# Mutational analysis of a minibinder against a CppA N-terminal domain-containing protein

The target is a CppA N-terminal domain-containing protein from Bacilli, and the sequence used may represent a single domain. The site under study spans several β-strands, their adjoining loops and a helical segment near the N-terminus. The binder is a 79-residue miniprotein.

Target sequence: MCIRDSITAFQPVYRVLNREENLDFYREVLGFKVLVEEGAMVWLGGHEAKKDRFQLEESPGFRPVEGLKKHGQTVIKANSSEIEQLIVRNLDKISKVYKGKNGFAFSALSPEAELFLVTSDLLTDLSSLTEID

Starting binder sequence: SLYIDPFENLFANPNVRFQLKAKGRVVSLSPSEISEKAAKKYMKEMMKRVEEIENAETEKELDERFEKFRKLIDEIKSQ

In silico complex, binder last:
Amino acid sequence: MCIRDSITAFQPVYRVLNREENLDFYREVLGFKVLVEEGAMVWLGGHEAKKDRFQLEESPGFRPVEGLKKHGQTVIKANSSEIEQLIVRNLDKISKVYKGKNGFAFSALSPEAELFLVTSDLLTDLSSLTEID
Amino acid sequence: SLYIDPFENLFANPNVRFQLKAKGRVVSLSPSEISEKAAKKYMKEMMKRVEEIENAETEKELDERFEKFRKLIDEIKSQ
């Protein structure tokens, strides 16, 4: 086993009230892949494989903090064609659509009201996104 | 890719905990386990040591760096 294969980056673990509802969101709306499910935990893989890994932990007593977050939104990178496919597929499930330098972007809220932005633009170009429709 | 600063931005999110796994060993930290004062004090050091673990090239380097990080997290939780 290579040393690199045994190391998982310091990953965020999102607490969720309902695993299946959140899996539907993360897979269908954001386009992530489920890598492993074990007990209350689900490991997800992202569009750029290497560092787009995070976990969901089902915690029925969990109370999401709304309105008090200083964290604005989680930014996810995907290529322009993937974003267009996700937008068309999920029009009734996404919040806003944007036009950016490198194509469309969209925002969506998870069942726990975590705000995500999916974009093909560089982080330094996000101020240039303009809402459409 | 996830573009946000993993500690600076996500540590302000009380709905998230952080977990590092290496060779079956796990270290985790959540906002409820650490004061805001301690988080600010140790943020830069935590990020540096995570980078060192991610860049380990040998099992010995990994073991040493992981243990160093685990001790740091234990110290932070005790404050």

All structures and binding effects described here are computational predictions, not measurements. Each variant is made by mutating the best binder design so far and is compared with it.

## 1. Asn13Leu, Asn15Asp and Phe69Asp

The variant carrying Asn13Leu, Asn15Asp and Phe69Asp is annotated as affinity-lowering in the predictions. It alters two loop asparagines and puts a charge in place of an aromatic ring in helix 2. Neither it nor the starting design docks reliably, so contacts cannot explain the difference. The starting design is retained.

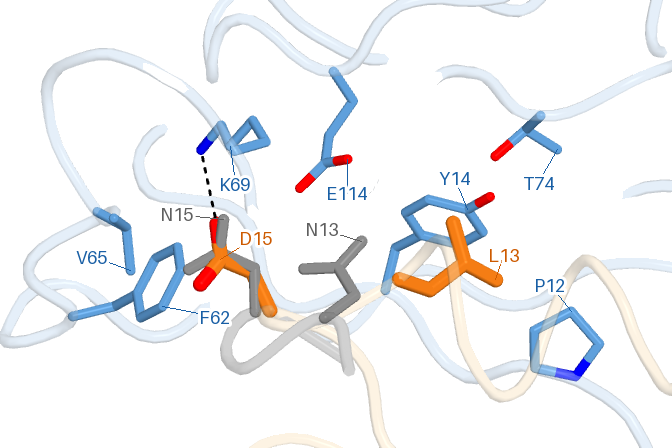
Asn13Leu and Asn15Asp near target Tyr14, Phe62, Val65 and Glu114, with old side chains in gray, new ones in orange and target residues in blue. The close-ups each come from a single predicted structure, whose polar contacts are dashed; the text follows the consensus of the predictions, so the two can differ.

## 2. Leu2Pro and Glu64Lys

Leu2Pro with Glu64Lys, compared with the starting design, is predicted to enhance affinity greatly. A defined pose emerges, with binder Pro2 resting against target Gly31 and Phe32. Proline may stiffen the N-terminal loop while offering a compact nonpolar surface. Lys64, in helix 2, makes no persistent target contact, although the charge reversal could act indirectly. Their contributions are not separated, and both are carried forward.

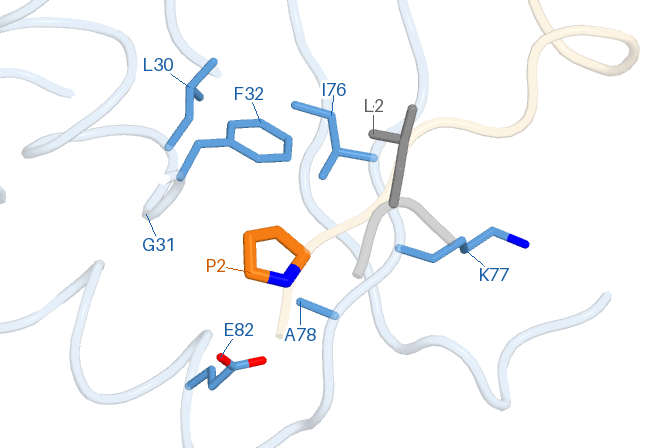
Leu2Pro near target Gly31 and Phe32, with the old binder superimposed on the new pose.

## 3. Phe11Gln, Leu20Tyr and Leu62Phe

Our model estimates that Phe11Gln, Leu20Tyr and Leu62Phe together sharply diminish binding. Loop position 11 stays off the target, and Tyr20 in strand 1 keeps leucine's contact with target Phe10 while adding Ala9. In helix 2, however, the new phenylalanine loses leucine's packing against target Ile3 and Ile7. Backbone hydrogen bonds from binder Lys21 and Lys23 to target Thr8 and Ser6 also disappear, suggesting that the larger rings disturb the fit. The variant is discarded.

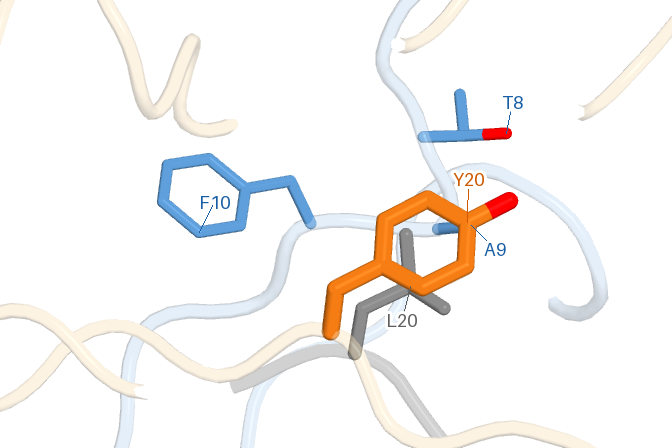
Leu20Tyr beside target Thr8, Ala9 and Phe10.

## 4. Ser1Gly and Ala12Asn

After Ser1Gly and Ala12Asn, the binder is predicted to bind much more loosely. Ser1 packs against target Gly46 and forms a backbone hydrogen bond to Glu82, whereas glycine has only a backbone bond to His47. Asn12 turns a marginal loop contact into packing and a hydrogen bond with target Gln73. That gain may not offset a more mobile N-terminus. Neither mutation is kept.

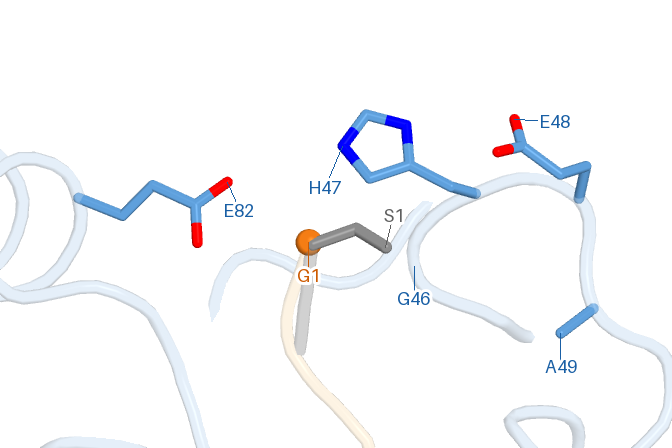
Ser1Gly near target Gly46, His47 and Glu82.

## 5. Pro14Lys, Leu29Asp and Glu57Lys

The Pro14Lys, Leu29Asp and Glu57Lys variant is predicted to be strongly affinity-lowering, and it no longer docks reliably. Beforehand, loop residue Pro14 packs against target Leu68 and His71, Leu29 in strand 2 meets target Phe10, and loop residue Glu57 only grazes target Ile3 and Arg4. Charging two nonpolar contact positions is a plausible cause. The variant is dropped.

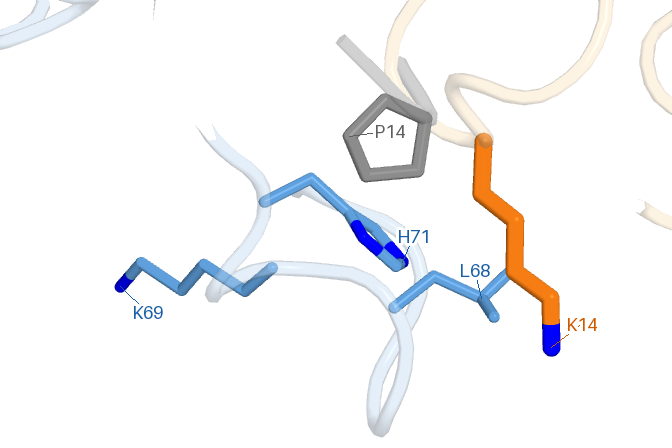
Pro14Lys near target Leu68, Lys69 and His71, with the variant superimposed on the earlier pose.

## 6. Phe18Trp and Lys21Gly

Relative to the best design so far, Phe18Trp with Lys21Gly is predicted to reduce affinity. Both lie in strand 1. Tryptophan covers the same target residues as phenylalanine (Phe10, Gln11 and Pro12), but Gly21 loses lysine's packing and backbone hydrogen bonds with target Thr8. Binder Val16 and Ile53 also lose contacts. Glycine favors β-structure poorly and may loosen the strand pairing. The pair is not retained.

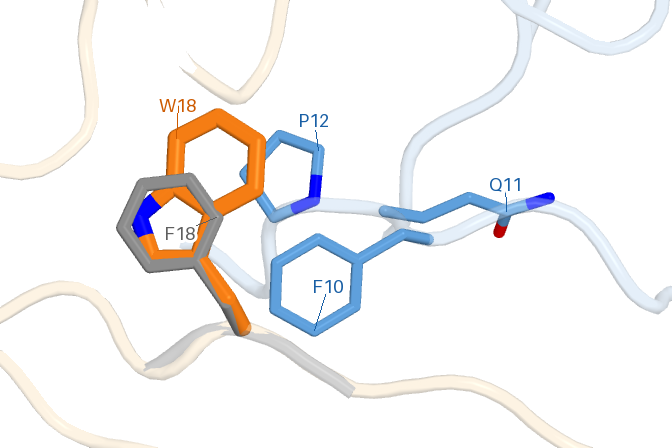
Phe18Trp against target Phe10, Gln11 and Pro12.

## 7. Glu8Gln, Leu20Tyr and Phe69Tyr

Our model estimates that Glu8Gln, Leu20Tyr and Phe69Tyr markedly diminish binding. Neutralizing loop residue Glu8 exchanges a salt bridge with target Lys77 for contacts with Thr74 and Val75. Both tyrosines still touch target Phe10, but the pose shifts: binder Ile4 leaves target Tyr14 and Phe32, and binder Pro6 leaves Phe10. Added hydroxyl groups may suit this nonpolar cluster poorly. The variant is set aside.

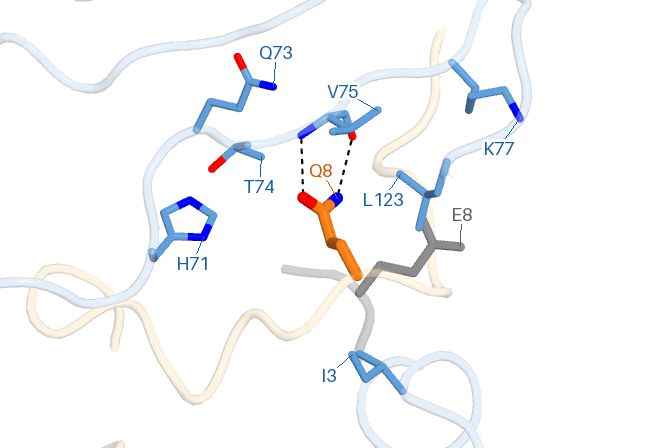
Glu8Gln near target Thr74, Val75 and Lys77.

## 8. Phe11Leu, Asn13Ser and Lys23Gly

With the loop mutations Phe11Leu, Asn13Ser and Lys23Gly, the binder is expected to bind more tightly. Leu11 brushes target Lys70, where phenylalanine has no lasting contact. Ser13 keeps the hydrogen bond to target Glu114 without asparagine's packing, and Gly23 keeps the backbone bond to target Ser6. Binder Pro14 loses target Leu68. These contacts do not explain the gain, though smaller residues might relieve loop strain. All three mutations are carried forward.

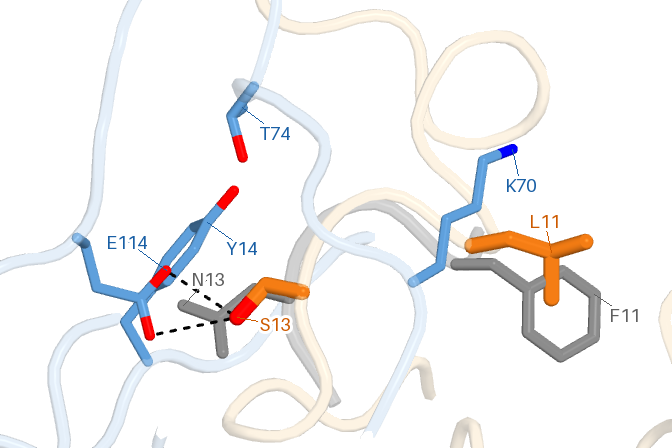
Asn13Ser and Phe11Leu near target Lys70 and Glu114.

## 9. Leu11Phe, Asn15His and Glu54Trp

The predictions class the Leu11Phe, Asn15His and Glu54Trp variant as affinity-lowering. Phe11 loses the light touch on target Lys70. In the same loop, His15 keeps asparagine's contacts with target Phe62, Pro64 and Val65 and adds hydrogen bonds to Arg15 and Glu114. Trp54 in helix 1 replaces marginal contacts with packing on target Ile7, Ala9, Lys50 and Lys51. The broader interface leaves the decline unexplained, and the variant is rejected.

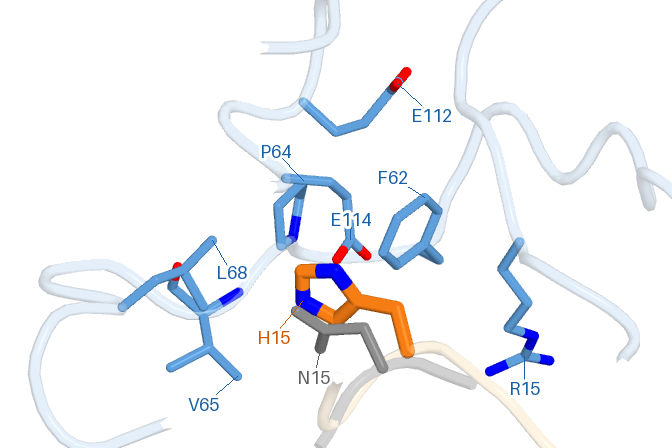
Asn15His near target Arg15, Phe62, Pro64, Val65 and Glu114.

## 10. Ser1Gly, Pro2Ile and Leu11Ser

Ser1Gly, Pro2Ile and Leu11Ser, compared with the best design so far, are predicted to reduce affinity substantially. Gly1 loses serine's contacts with target Gly46, His47 and Glu82. Ile2 keeps proline's partners and also reaches target Ile76, Ala78 and Arg53, while Ser11 hydrogen-bonds to target Glu114. As in variant 4, a more flexible N-terminus may outweigh the new contacts. None is kept.

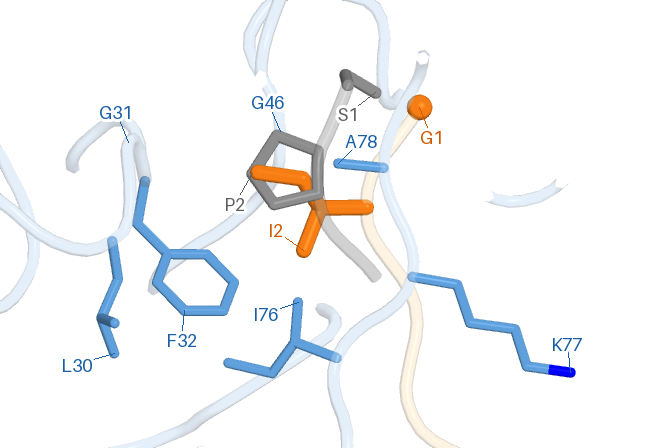
Pro2Ile and Ser1Gly near target Gly31, Phe32, Gly46, Ile76 and Ala78.

## 11. Leu11Phe and Glu36Asp

Our model estimates that Leu11Phe with Glu36Asp diminishes binding. Phe11 now packs on target Lys70, which leucine only brushes, and position 36 in helix 1 remains at the fringe of that lysine. The contacts offer no clear cause. Agreement with variants 8 and 9 suggests that leucine suits position 11 better, although aspartate's low helix propensity could also contribute. The best design so far stands.

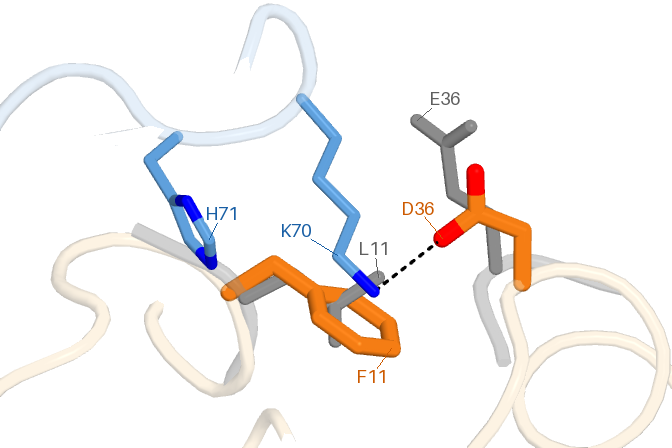
Leu11Phe and Glu36Asp near target Lys70 and His71.

## 12. Ile4Phe and Ala56Trp

After Ile4Phe and Ala56Trp, the modelled binder holds the target far more loosely and has no dependable pose. Ile4, in the N-terminal loop, normally sits among target Tyr14, Phe32, Phe54 and Ile76, while loop residue Ala56 just reaches target Ile3. Phenylalanine may overfill that hydrophobic pocket, but the bulky tryptophan could also be responsible. Both are discarded.

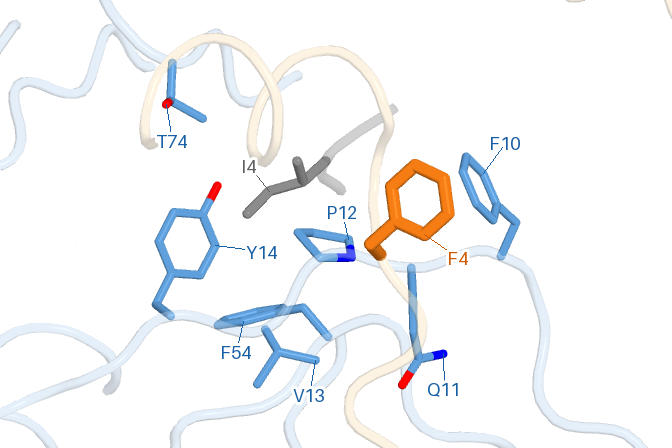
Ile4Phe near target Pro12, Tyr14 and Phe54, with the variant superimposed on the earlier pose.

## 13. Leu11Ala, Val16Met and Leu62His

The Leu11Ala, Val16Met and Leu62His variant is computed to be strongly affinity-lowering. Position 11 remains peripheral. Loop residue Val16 packs on target Pro12, Val13 and Tyr14, of which methionine retains only Tyr14. His62 loses target Ile3 and Ile7, and the bond between binder Gly23 and target Ser6 disappears. Compact aliphatic side chains appear to fit both patches better. The variant is not adopted.

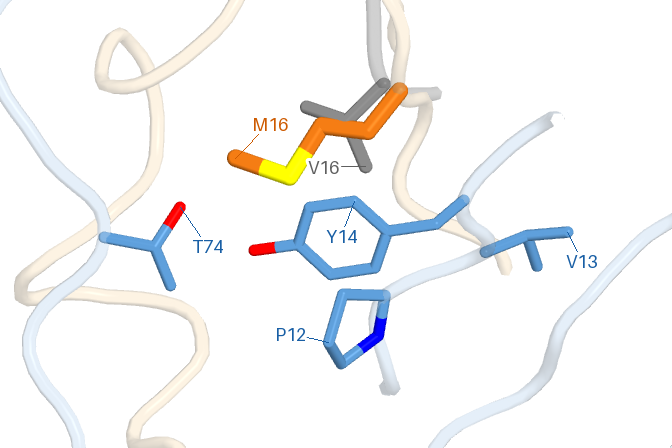
Val16Met beside target Pro12, Val13 and Tyr14.

## 14. Ser1Lys and Phe18Asn

Against the best design so far, Ser1Lys with Phe18Asn is predicted to reduce affinity severely, and reliable docking is lost. Asparagine removes the ring in strand 1 that covers target Phe10 and Pro12. Lysine puts a long, charged chain where serine fits against target Gly46 and His47. Either change could undermine the interface, and neither is retained.

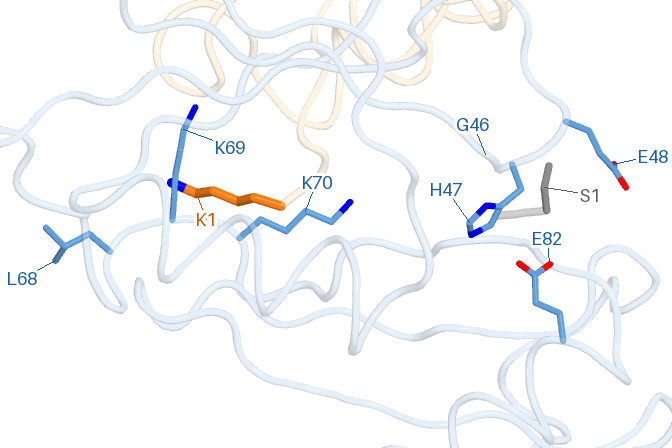
Ser1Lys near target Gly46, His47 and Glu82, with the variant superimposed on the earlier pose.

## 15. Glu8Met and Asn15Gln

Our model estimates that Glu8Met with Asn15Gln leaves binding about the same. Met8 trades the salt bridge with target Lys77 for packing on Val75 and Leu123. Gln15 preserves asparagine's contacts and adds hydrogen bonds to target Glu114 and the Glu112 backbone. The salt bridge thus seems replaceable, at least alongside these gains. The best design so far is unchanged.

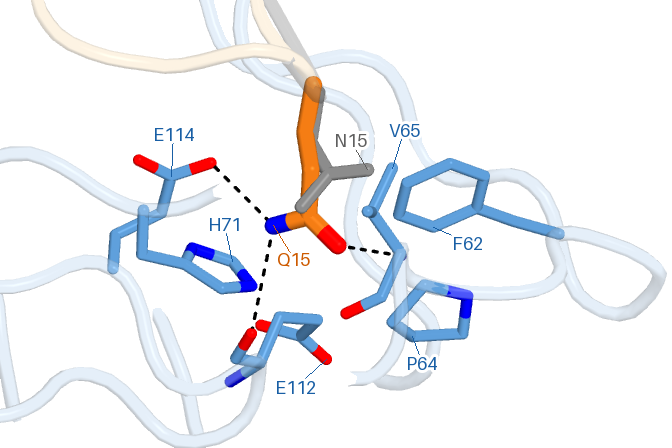
Asn15Gln near target Phe62, Pro64, Val65, Glu112 and Glu114.

## 16. Ser32Ile and Leu62Tyr

After Ser32Ile and Leu62Tyr, predicted binding is much looser. Loop position 32 stays clear of the target, and Tyr62 retains leucine's contacts with target Ile3 and Ile7, so lost contacts are not the explanation. Variants 3 and 13 also place a ring at position 62 and fare poorly, suggesting a shape preference for leucine. The pair is dropped.

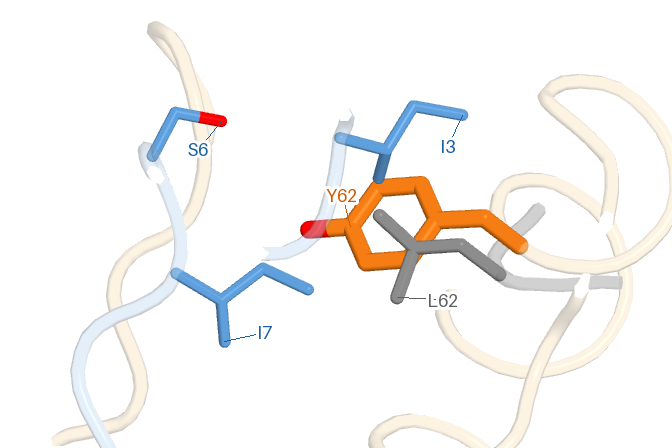
Leu62Tyr near target Ile3, Ser6 and Ile7.

## 17. Glu36Met and Ile53Val

The Glu36Met and Ile53Val variant is predicted to be affinity-preserving. In helix 1, Met36 packs on target Lys70, which glutamate only skims, and position 53 remains in slight contact with target Ile7. Binder Glu54 gains contacts with target Ala9 and Phe10. The mutated positions appear peripheral enough to tolerate these changes, which are not carried forward.

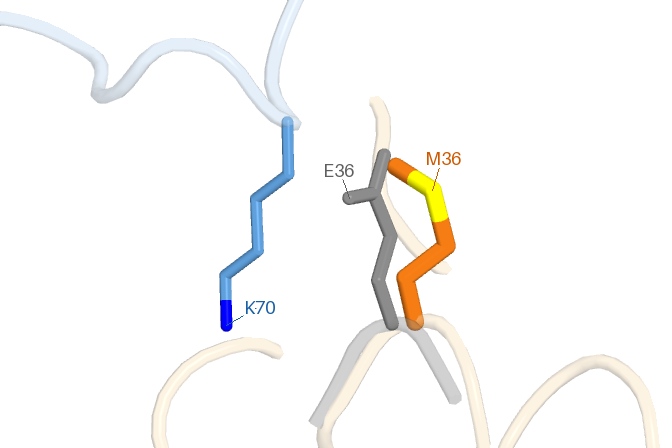
Glu36Met beside target Lys70.

## 18. Arg17His and Phe69Ser

Arg17His with Phe69Ser, compared with the best design so far, is predicted to reduce affinity. His17 in strand 1 keeps the backbone pairing and packing with target Val13. It escapes the like charge of target Arg15 but forfeits a salt bridge to target Glu57. Ser69 loses target Phe10, as does binder Leu20, although binder Leu10 and Gln19 gain contact there. Lost charge pairing and aromatic packing may both contribute. The variant is rejected.

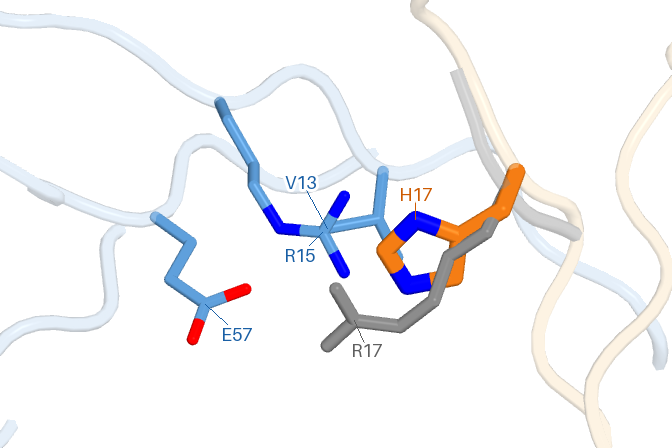
Arg17His near target Val13, Arg15 and Glu57.

## Overall best design

Variant 8 is the best design, carrying Leu2Pro, Phe11Leu, Asn13Ser, Lys23Gly and Glu64Lys. It is predicted to bind far better than the starting design, through a confidently modelled interface.

Final binder sequence: SPYIDPFENLLASPNVRFQLKAGGRVVSLSPSEISEKAAKKYMKEMMKRVEEIENAETEKELDKRFEKFRKLIDEIKSQ

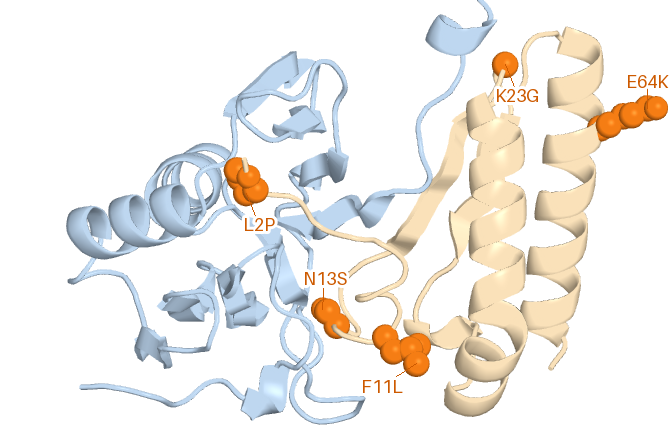
The final complex, with the target in pale blue, the binder in pale orange and side chains that differ from the start as orange spheres.

## What the target favors in a binder

Because every variant combines mutations, preferences at single positions remain inferences. The predictions favor a binder strand and adjoining loop that pair backbone to backbone with the target, joining binder Arg17, Gln19, Lys21 and Gly23 to target Val13, Gln11, Thr8 and Ser6, respectively. Target Phe10 is the hydrophobic center, surrounded by binder Pro6, Phe7, Phe18, Leu20, Val50 and Phe69. Compact aliphatic residues suit the flanking patches: binder Val16 on target Pro12 to Tyr14, and binder Leu62 on target Ile3 and Ile7.

At the binder's N-terminus, the predictions favor a small polar Ser1, a rigid Pro2 against target Gly31 and Phe32, and Ile4 in the pocket lined by target Tyr14, Phe32, Phe54 and Ile76. They also favor leucine at binder position 11, a hydrogen bond from binder Ser13 to target Glu114, and a salt bridge from binder Arg17 to target Glu57. Binder positions 8, 15, 36 and 53 tolerate some substitution.

The predictions disfavor glycine at binder positions 1 and 21, rings at 4 and 62, tyrosine at 20, and polar or charged replacements for the residues covering target Phe10. Additional contacts alone do not reliably improve predicted binding.